# Antibody contacts on a Hydra TRAF6-like protein

## The surface covered

The antibody covers a face of the target built from two helical stretches and the loops beside them, where an exposed aromatic ring sits among greasy and positively charged side chains. The target is TNF receptor-associated factor 6-A-like from *Hydra vulgaris*, possibly a single domain of it. Every structure and outcome below was computed by a structure prediction model, and none has been tested in the laboratory.

Target: MESLDAEKFGGFDVHFLQELSDDHECPICKLALRKPILTKCGHRLCLSCSEEMRKRKNGVLVCPLDNTNLKPEQTFRDKAIERAVLQLKVKCNNFLKSCQWTGELKRIDV

Starting antibody, heavy chain (HC) and light chain (LC) variable domains: VH: QVQLQESGPGLVKPSETLSLTCAVSGHSIRYGFMVGWIRQPPGRGLEWIGSISNSGNIYTNPSLKSRATISVDTSKNQFSLKLNSVTAADTAVYYCARLIFILYIILYWGQGTLVTVSS VL: DIQLTQSPSFLSASVGDRVTIICRASQGIGDFLAWYQQKPGKAPKLLIYAASKLMSGVPSRFSGSGSGTEFTLTISSLQPEDFATYYCQQTASEYLTFGQGTKVEIK

This is the structural model for those sequences.
């Protein structure tokens, strides 16, 4: 189950019922953070966005906000922000096609 | 959510300058926010015009480099395209775009605006 | 400059058909390729990145494959909403290039 979500590039491209906070947005894809990592310099990225950047830069992650070079030990999964993002209220992806569901992001594919 | 809206004249005379502005709403065009312009002549394919980062790095299609100027105004949350010395070949739908920094994919597109170059 | 050539330029198909579109790059680009769908009068929509990874919300009937210089987009069972023009784009360089497009029309 987790392999499907880990293989998707970028964050969640969904319709939030409220404006997305900057703290919940990935600076690379500009979508809601998916599997966020926290950098030593205090910034957050989607895991897949960070992995793609390393792939293109020969293993090196450069913070898109302050250009800090980040070693692997200088990044950490941020489970608290992951939980906060997954609890945000969203509309069904097909809302205009008769789907009237709203609910927490973690349940959007149910 | 992030929204992009093109504005500018829909009709431009040959030899004049095409000038378009893209207003960005929902987010600030700052760190890691790469923006650009793509055009599509009627019934034809997509052509990238150029991109600019918040740090001021400019990348322009070599075929347009002598004529195209892309700029950003972070205080107005806008970016612009100027294309000099236009001809009928410059008639196209012009899209402003939000690119993903370093990854070079286009996640957000404007609605597009048709610019016709005609006497 | 990385050139992309799509084939075919035009394709006529029926609902339920399996559709395959090819994109060839003038030089090796690893898996740095994206696919876009564009419907008439609308801006393009990103479908696939890194040659094979579907964007969120894209139906599973879409798939991508390839690396290096040859890439494919496949629609396993064409639906009425899939009649559109498809573009590949190389993502290896800050100088963006697109294929010329493949128009998929109803037979």
């Amino acid at each position: 189950m987790e392999s499907l979500d880990a293989e998707k590039f970028g964050g969640f491209d969904v319709h939030f019922l409220q404006e997305l906070s900057d703290d919940h947005e990935c600076p690379i894809c500009k979508l809601a953070l998916r599997k966020p990592i926290l950098t030593k310099c205090g910034h957050r990225l989607c895991l897949s966005c960070s992995e793609e950047m390393r792939k293109r830069k020969n293993g090196v992650l450069v913070c898109p906000l302050d250009n800090t070079n980040l070693k692997p030990e200088q990044t950490f999964r941020d489970k608290a922000i992951e939980r906060a993002v997954l609890q945000l209220k969203v509309k069904c992806n097909n809302f205009l096609k008769s789907c009237q569901w709203t609910g927490e992001l973690k349940r959007i594919d149910v | 959510q992030v929204q992009l809206q093109e504005s500018g004249p829909g009709l431009v005379k040959p030899s004049e300058t095409l000038s378009l502005t893209c207003a960005v709403s929902g987010h600030s065009i700052r760190y890691g926010f790469m923006v650009g312009w793509i055009r599509q002549p009627p019934g034809r394919g997509l052509e990238w015009i150029g991109s600019i980062s918040n740090s001021g790095n400019i990348y322009t299609n070599p075929s347009l480099k002598s004529r195209a100027t892309i700029s950003v105004d972070t205080s107005k949350n806008q970016f612009s395209l100027k294309l000099n010395s236009v001809t009928a070949a410059d008639t196209a739908v012009y899209y402003c775009a939000r690119l993903i920094f370093i990854l070079y994919i286009i996640l957000y597109w404007g609605q597009g605006t048709l610019v016709t170059v005609s006497s | 400059d990385i050139q992309l050539t799509q084939s075919p330029s035009f394709l006529s198909a029926s609902v339920g058909d399996r559709v395959t579109i090819i994109c060839r790059a003038s030089q090796g680009i690893g898996d740095f390729l994206a696919w876009y769908q564009q419907k008439p009068g609308k801006a393009p929509k990103l479908l696939i990145y890194a040659a094979s990874k579907l964007m969120s919300g894209v139906p599973s009937r879409f798939s991508g494959s390839g690396s290096g210089t040859e890439f494919t987009l496949t629609i396993s069972s064409l639906q009425p909403e899939d009649f559109a023009t498809y573009y590949c784009q190389q993502t290896a360089s800050e100088y963006l290039t697109f294929g010329q497009g493949t128009k998929v029309e109803i037979k």

Residues are numbered sequentially along each chain. In the starting model, HC I100, L103 and I105 and LC Y49 all lay against target F9. HC R98 reached the backbone of target I28 and C29, while LC D31, F32 and T91 met target K55 and R56 on the second helix. Each mutant below was compared with the parent sequence, meaning the best design up to that point.

## CDR-H1 and the light chain near K55 and R56

The first mutant combined three changes: HC H27N, HC S28E and LC F32D. In the parent sequence, H27 grazed target E25, S28 grazed target K30, and the F32 ring rested on target K55 and R56. The mutant was a poorer predicted binder, so the parent sequence was kept. None of the three new side chains could be placed with confidence. Loss of the F32 ring may have contributed, since aspartate cannot replace its broad nonpolar surface, but the changes were not separated.

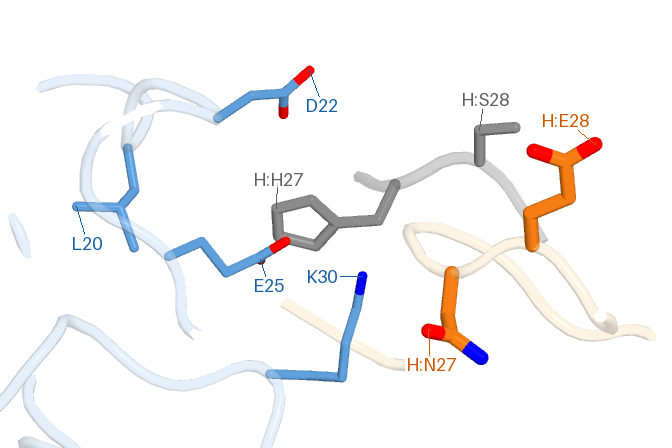
HC H27N and S28E near target L20, D22, E25 and K30, with the old side chains gray, the new ones orange and the target's residues blue. Here and below, any dashes link polar atoms that lie close in one sampled model; a bond that most other predictions lack is treated as absent in the text.

The next mutant carried one change, LC A92E. A92, in CDR-L3, made only slight contact with target R56. Predicted affinity was essentially unchanged, and the parent sequence stayed in place. E92 also only skimmed R56. Opposite charges should attract here, but no salt bridge was modelled, which may be why the acid brought no predicted benefit.

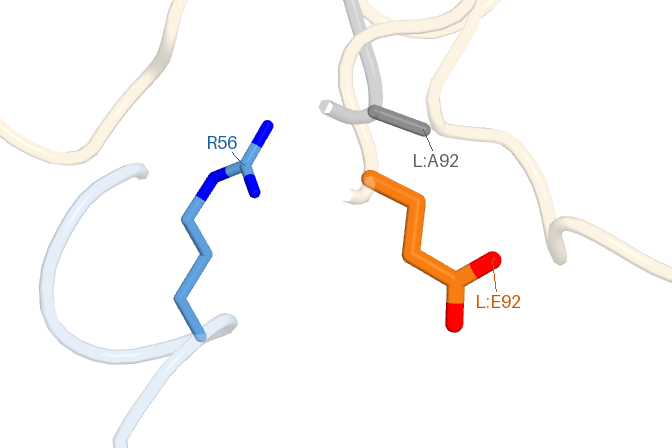
LC A92E beside target R56.

## CDR-L2 against E7, K8 and F9

Two light chain changes came together next: Y49S, in the framework, and L54W, in CDR-L2. Y49 lay against target F9, and L54 lightly touched target K8. This mutant came out ahead in the prediction and became the new parent sequence. W54 rested on target E7, and its backbone hydrogen-bonded with the backbone of E7 and F9. S49 kept its contact with F9, and neighboring K53 now lay along E7 and F9. The larger aromatic surface at position 54 probably helped, although the pair leaves the share of Y49S unknown.

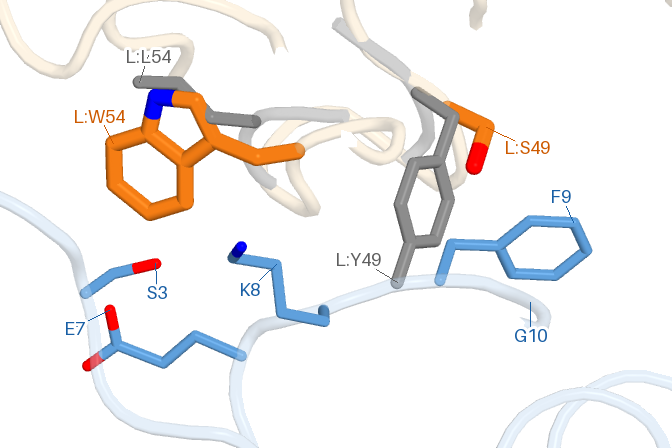
LC L54W and Y49S near target S3, E7, K8, F9 and G10.

## Heavy chain residues 27 and 102

HC H27W was then tried alone. In the new parent sequence, H27 hydrogen-bonded to target E25 and rested on both E25 and K30. The prediction showed no real difference in affinity, and the parent sequence was retained. W27 kept only a light touch on K30, while HC F101 gained contact with target M53. Tryptophan offers more surface than histidine but lost the polar link to E25, so the two effects may have roughly cancelled.

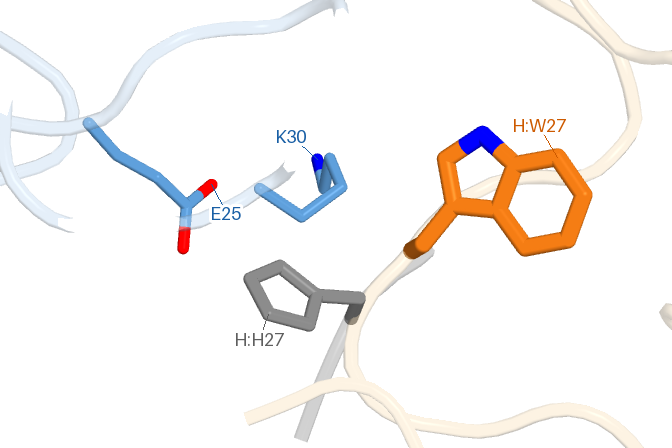
HC H27W near target E25 and K30.

In CDR-H3, the single change HC I102W replaced an isoleucine that sat against target M53 and K57. Predicted binding held level, and the parent sequence was not replaced. W102 met the same two residues. The extra aromatic bulk found no additional partner, which fits the flat result.

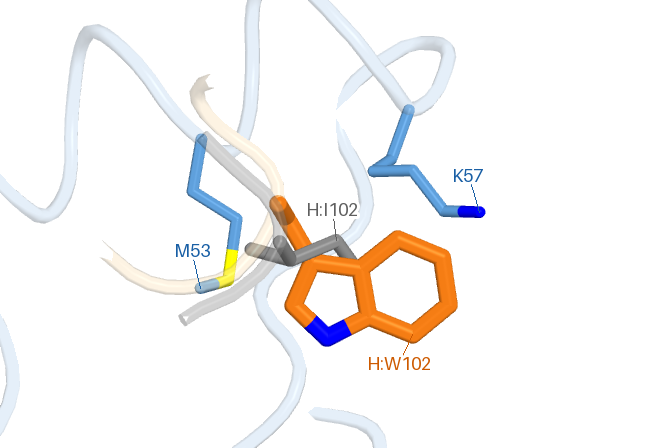
HC I102W near target M53 and K57.

The same position was then changed to leucine, HC I102L, again replacing the isoleucine against M53 and K57. This mutant was expected to enhance affinity, and it became the parent sequence. Yet L102 only grazed target M53 and R56, and neighboring HC L103 lost its contact with F9. The listed contacts do not explain the predicted gain.

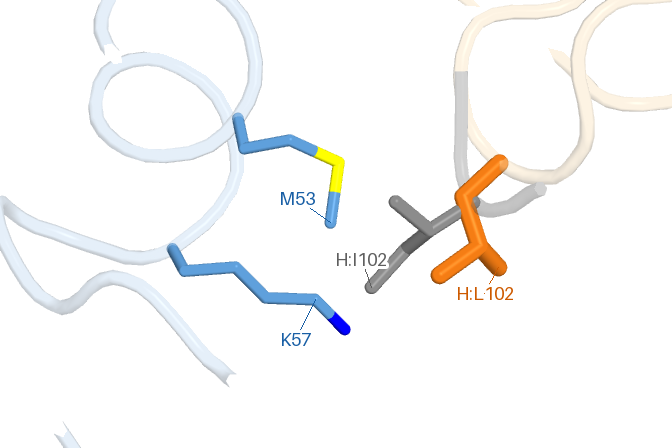
HC I102L near target M53 and K57.

## CDR-H3 and the light chain loops

Another mutant joined HC Y108W to LC T91Q and LC A92V. Y108 lay against target D13. T91 held target R56 through a hydrogen bond from its backbone and a further hydrogen bond, while A92 skimmed R56. Binding was predicted to diminish sharply, and the parent sequence was kept. W108 left D13 and only lightly touched target C29, K30 and L31. Q91 kept the backbone bond but not the other one, and V92 still skimmed R56. HC L102 gained a backbone hydrogen bond to R56, and L103 regained F9. The lost polar contact at position 91 may have mattered, but three changes were mixed here.

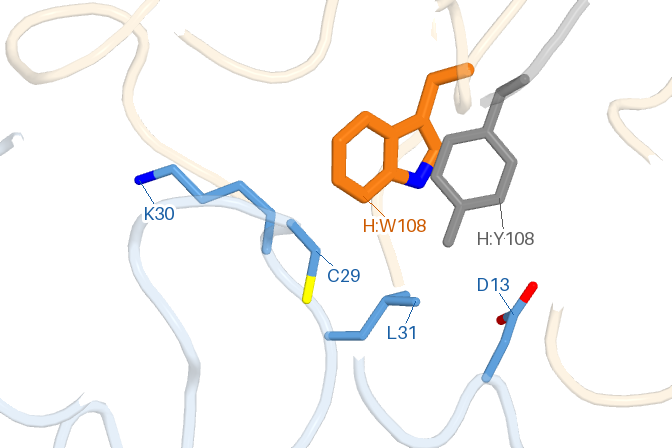
HC Y108W near target D13, C29, K30 and L31.

LC K53D and LC A92V followed as a pair. K53, in CDR-L2, lay along target E7, K8 and F9, and A92 made its slight contact with R56. The result was a large predicted loss, and the parent sequence remained. Neither new residue could be positioned reliably. Aspartate is shorter than lysine and shares the negative charge of E7, so it probably suits this spot poorly, though A92V was also present.

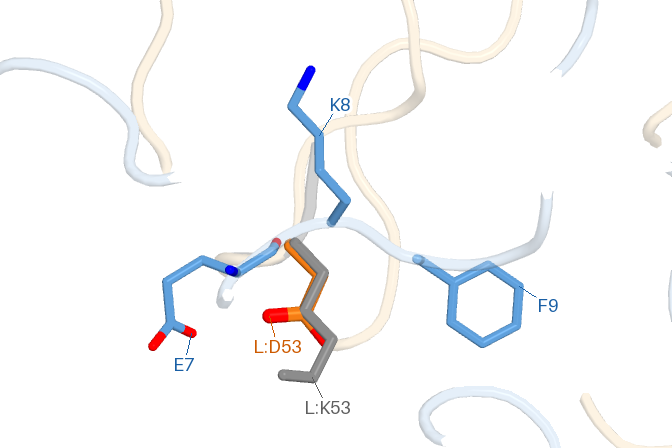
LC K53D near target E7, K8 and F9, with the variant laid onto the earlier design's pose.

LC D31E was tested by itself. D31, in CDR-L1, formed a salt bridge with target K55 while sitting close to the similarly charged target E52. The mutant was expected to reduce affinity, so D31 was retained. E31 preserved the salt bridge, HC F101 gained contact with target P64, and LC S56 lost contact with target F12. Since the charge did not change, the longer side chain may simply fit less well.

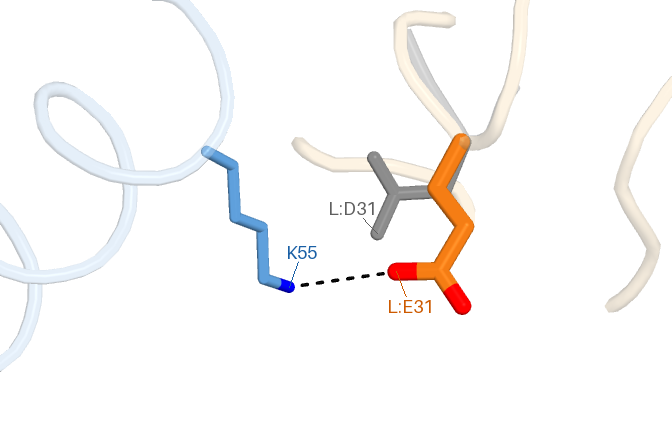
LC D31E beside target K55.

The next mutant paired HC R98G with LC D31W. The R98 side chain hydrogen-bonded to the backbone of target C29 and rested on K30; D31 again bridged to K55. This design fell far behind in the prediction, and the parent sequence was unchanged. The model gave no reliable placement for either new residue. Glycine has no side chain to bond with, and tryptophan has no charge to pair with K55, so both polar links were probably lost, but their separate costs are unknown.

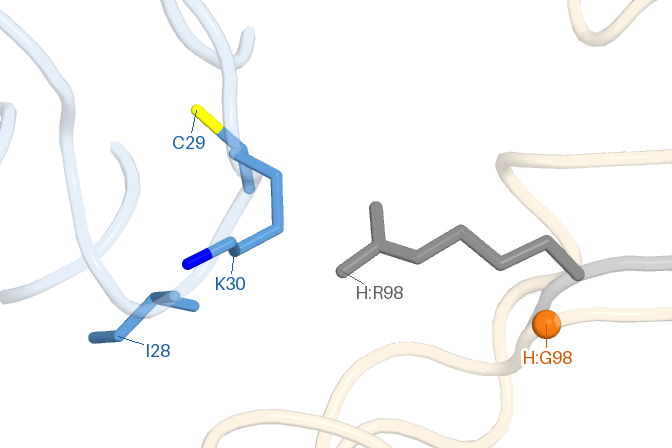
HC R98G near target I28, C29 and K30.

## The nonpolar contacts around F9 and L31

Three CDR-H3 changes arrived together: HC R98K, HC I100V and HC L107F. R98 had its bond to the C29 backbone and its contact with K30, I100 lay against target F9, I28 and C29, and L107 rested on target L31. The combination was a poorer predicted binder, and the parent sequence was kept. K98 held no lasting contact with the target, V100 kept only I28, and F107 stayed on L31. HC F101 gained M53 and P64 and L103 gained F9, while LC S56 lost F12. Valine is smaller than isoleucine, which may explain its reduced coverage; the cost of each change remains unresolved.

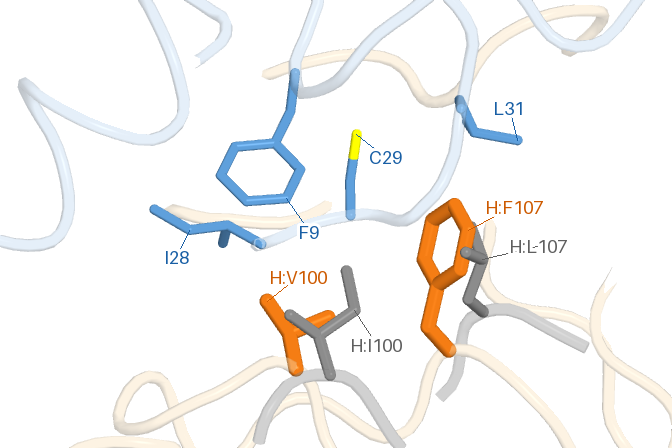
HC I100V and L107F near target F9, I28, C29 and L31.

HC Y104F was next combined with LC M55Q. Y104 made slight contact with target R56, and M55, in CDR-L2, lay against target F9. The pair came out behind in the prediction, leaving the parent sequence in place. F104 still grazed R56, whereas Q55 only brushed F9 and L31. HC L103 gained F9, and LC S56 lost F12. Polar glutamine is less suited than methionine to a nonpolar ring, a plausible contribution that this pair cannot isolate.

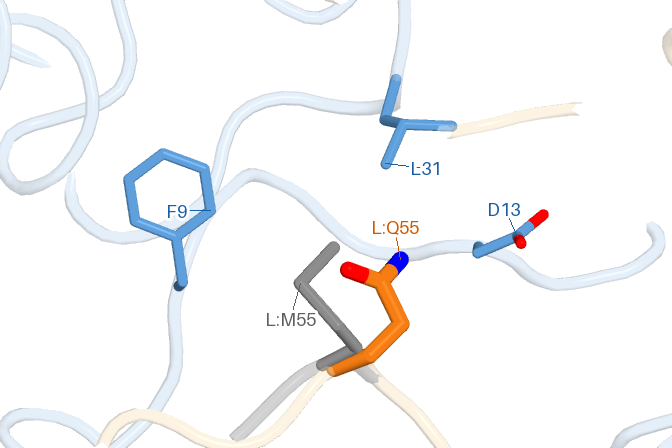
LC M55Q near target F9, D13 and L31.

A further mutant carried HC L102Y and LC S49F. L102 lightly touched M53 and R56, and S49 lay against F9. Together the changes brought a predicted loss, and neither was carried forward. The antibody's pose shifted. Y102 rested on target V62 with a backbone hydrogen bond to R56, and F49 covered F9 and E52. HC L103 gained F9 and LC K53 gained a salt bridge with E52, but HC I100 lost C29, I105 lost F9 and L107 lost L31. The two larger rings may have forced this rearrangement, with the new contacts failing to repay the old.

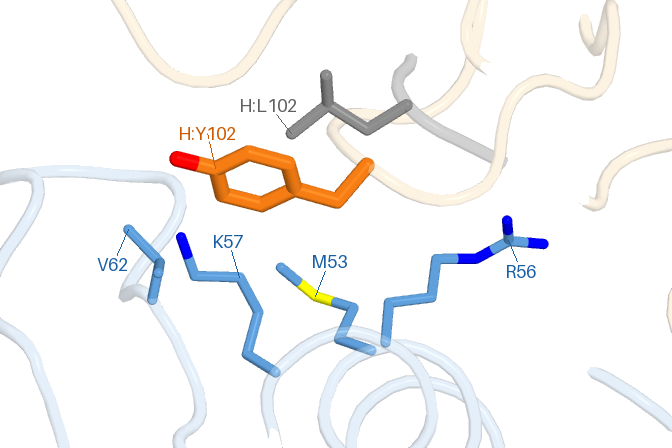
HC L102Y near target M53, R56, K57 and V62.

LC M55Q then appeared as a single change, again replacing the methionine against F9. Binding was predicted to drop by a wide margin, so M55 stayed. Q55 merely skimmed F9. HC R98 came near the like-charged K30, F101 gained P64, and I100 lost C29. With no other change present, the loss can be assigned to M55Q, and its likely cause is weaker nonpolar contact with the F9 ring.

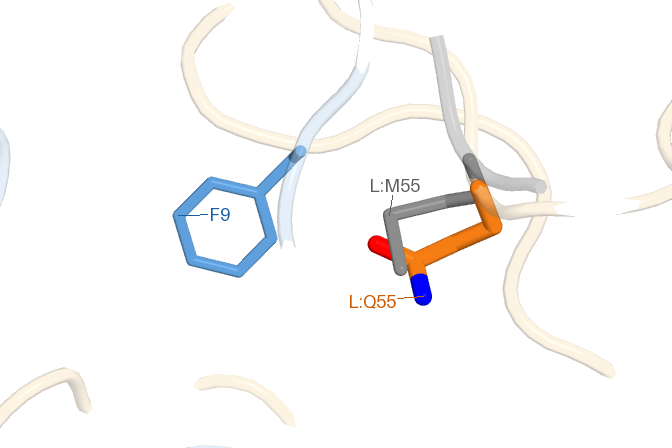
LC M55Q beside target F9.

Three light chain changes were then combined: D31E, M55Q and A92V. They replaced the salt bridge partner of K55, the methionine on F9 and the alanine skimming R56. Affinity was expected to fall heavily, and the parent sequence held. None of the new residues could be located with confidence. The result agrees with the predicted losses for D31E and M55Q alone, while the part played by A92V is unclear.

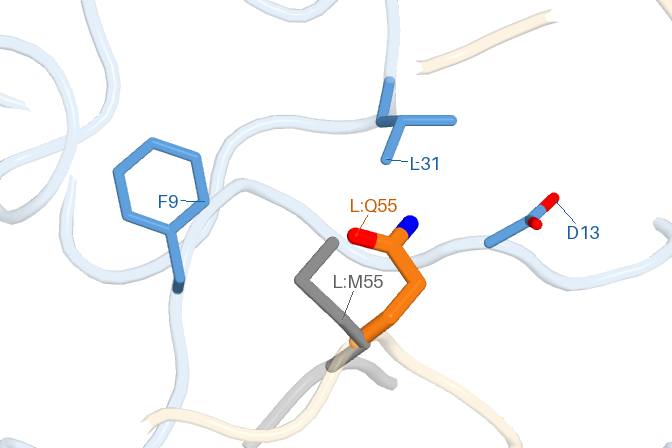
LC M55Q near target F9, D13 and L31.

## Heavy chain residues near K30 and L31

Another mutant brought together HC Y31K, HC N54S and HC Y108W. Y31 grazed target K30, N54 had no lasting contact with the target, and Y108 lay against D13. This mutant was predicted to boost binding and replaced the parent sequence. K31 still grazed K30, and S54 remained without a lasting contact. W108 now rested on K30 and L31. HC F101 gained P64 and L103 gained F9, while R98 lost its contact along K30 and sat near that like charge. The broad tryptophan surface on L31 and K30 is a reasonable explanation, but the three changes were not tested apart.

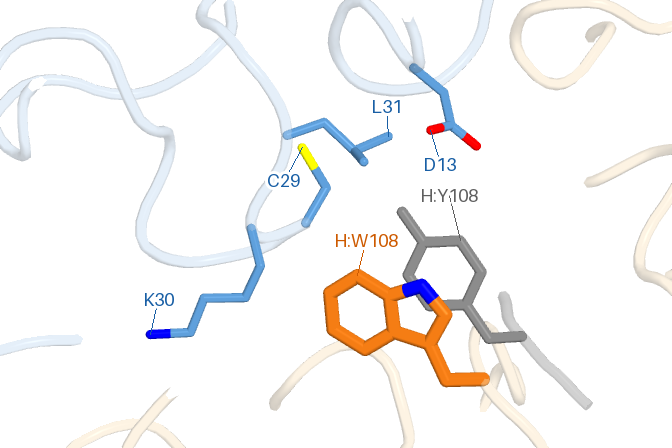
HC Y108W near target D13, C29, K30 and L31.

## The complete interface

That last mutant was the overall best, with a large predicted gain over the starting antibody. It carries HC Y31K, N54S, I102L and Y108W, and LC Y49S and L54W. Confidence in its modelled interface is moderate.

Best design, HC and LC variable domains: VH: QVQLQESGPGLVKPSETLSLTCAVSGHSIRKGFMVGWIRQPPGRGLEWIGSISSSGNIYTNPSLKSRATISVDTSKNQFSLKLNSVTAADTAVYYCARLIFLLYIILWWGQGTLVTVSS VL: DIQLTQSPSFLSASVGDRVTIICRASQGIGDFLAWYQQKPGKAPKLLISAASKWMSGVPSRFSGSGSGTEFTLTISSLQPEDFATYYCQQTASEYLTFGQGTKVEIK

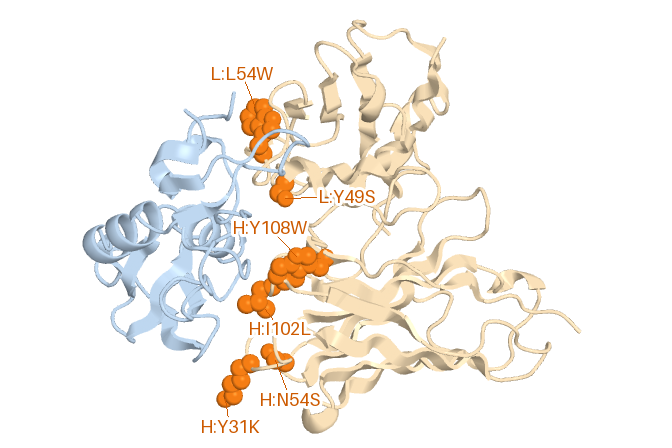
The whole final complex, with the target pale blue, the binder pale orange and the side chains that differ from the start shown as orange spheres.

## What this target wants from a binder

The predictions favor nonpolar side chains around target F9. HC I100, L103 and I105 and LC M55 supply them, and glutamine at LC 55 is the clearest change to avoid, because it brought a large predicted loss on its own. Beside this patch, a large aromatic residue at LC 54 is favored over E7 and K8, though it was tested only together with Y49S. Lysine suits LC 53, while an acid there appeared only in a much poorer predicted binder.

Near K55 and R56, the predictions favor a negative charge of the right length at LC 31: aspartate was preferred to glutamate in a direct comparison. An aromatic ring at LC 32 and threonine at LC 91 also look worth keeping, although their replacements were tried only in combinations. Adding an acid at LC 92 is not expected to help.

On the heavy chain, arginine at 98 is the cautious choice, since glycine and lysine were each tried only within losing groups. Leucine at 102 was favored over isoleucine for reasons the contacts do not show, and tryptophan there offered no predicted advantage over isoleucine. Tryptophan at 108 remains promising but uncertain: it appeared in one much poorer combination and in the best design. More broadly, bulk is predicted to help only where it finds a nonpolar partner without shifting the antibody's pose.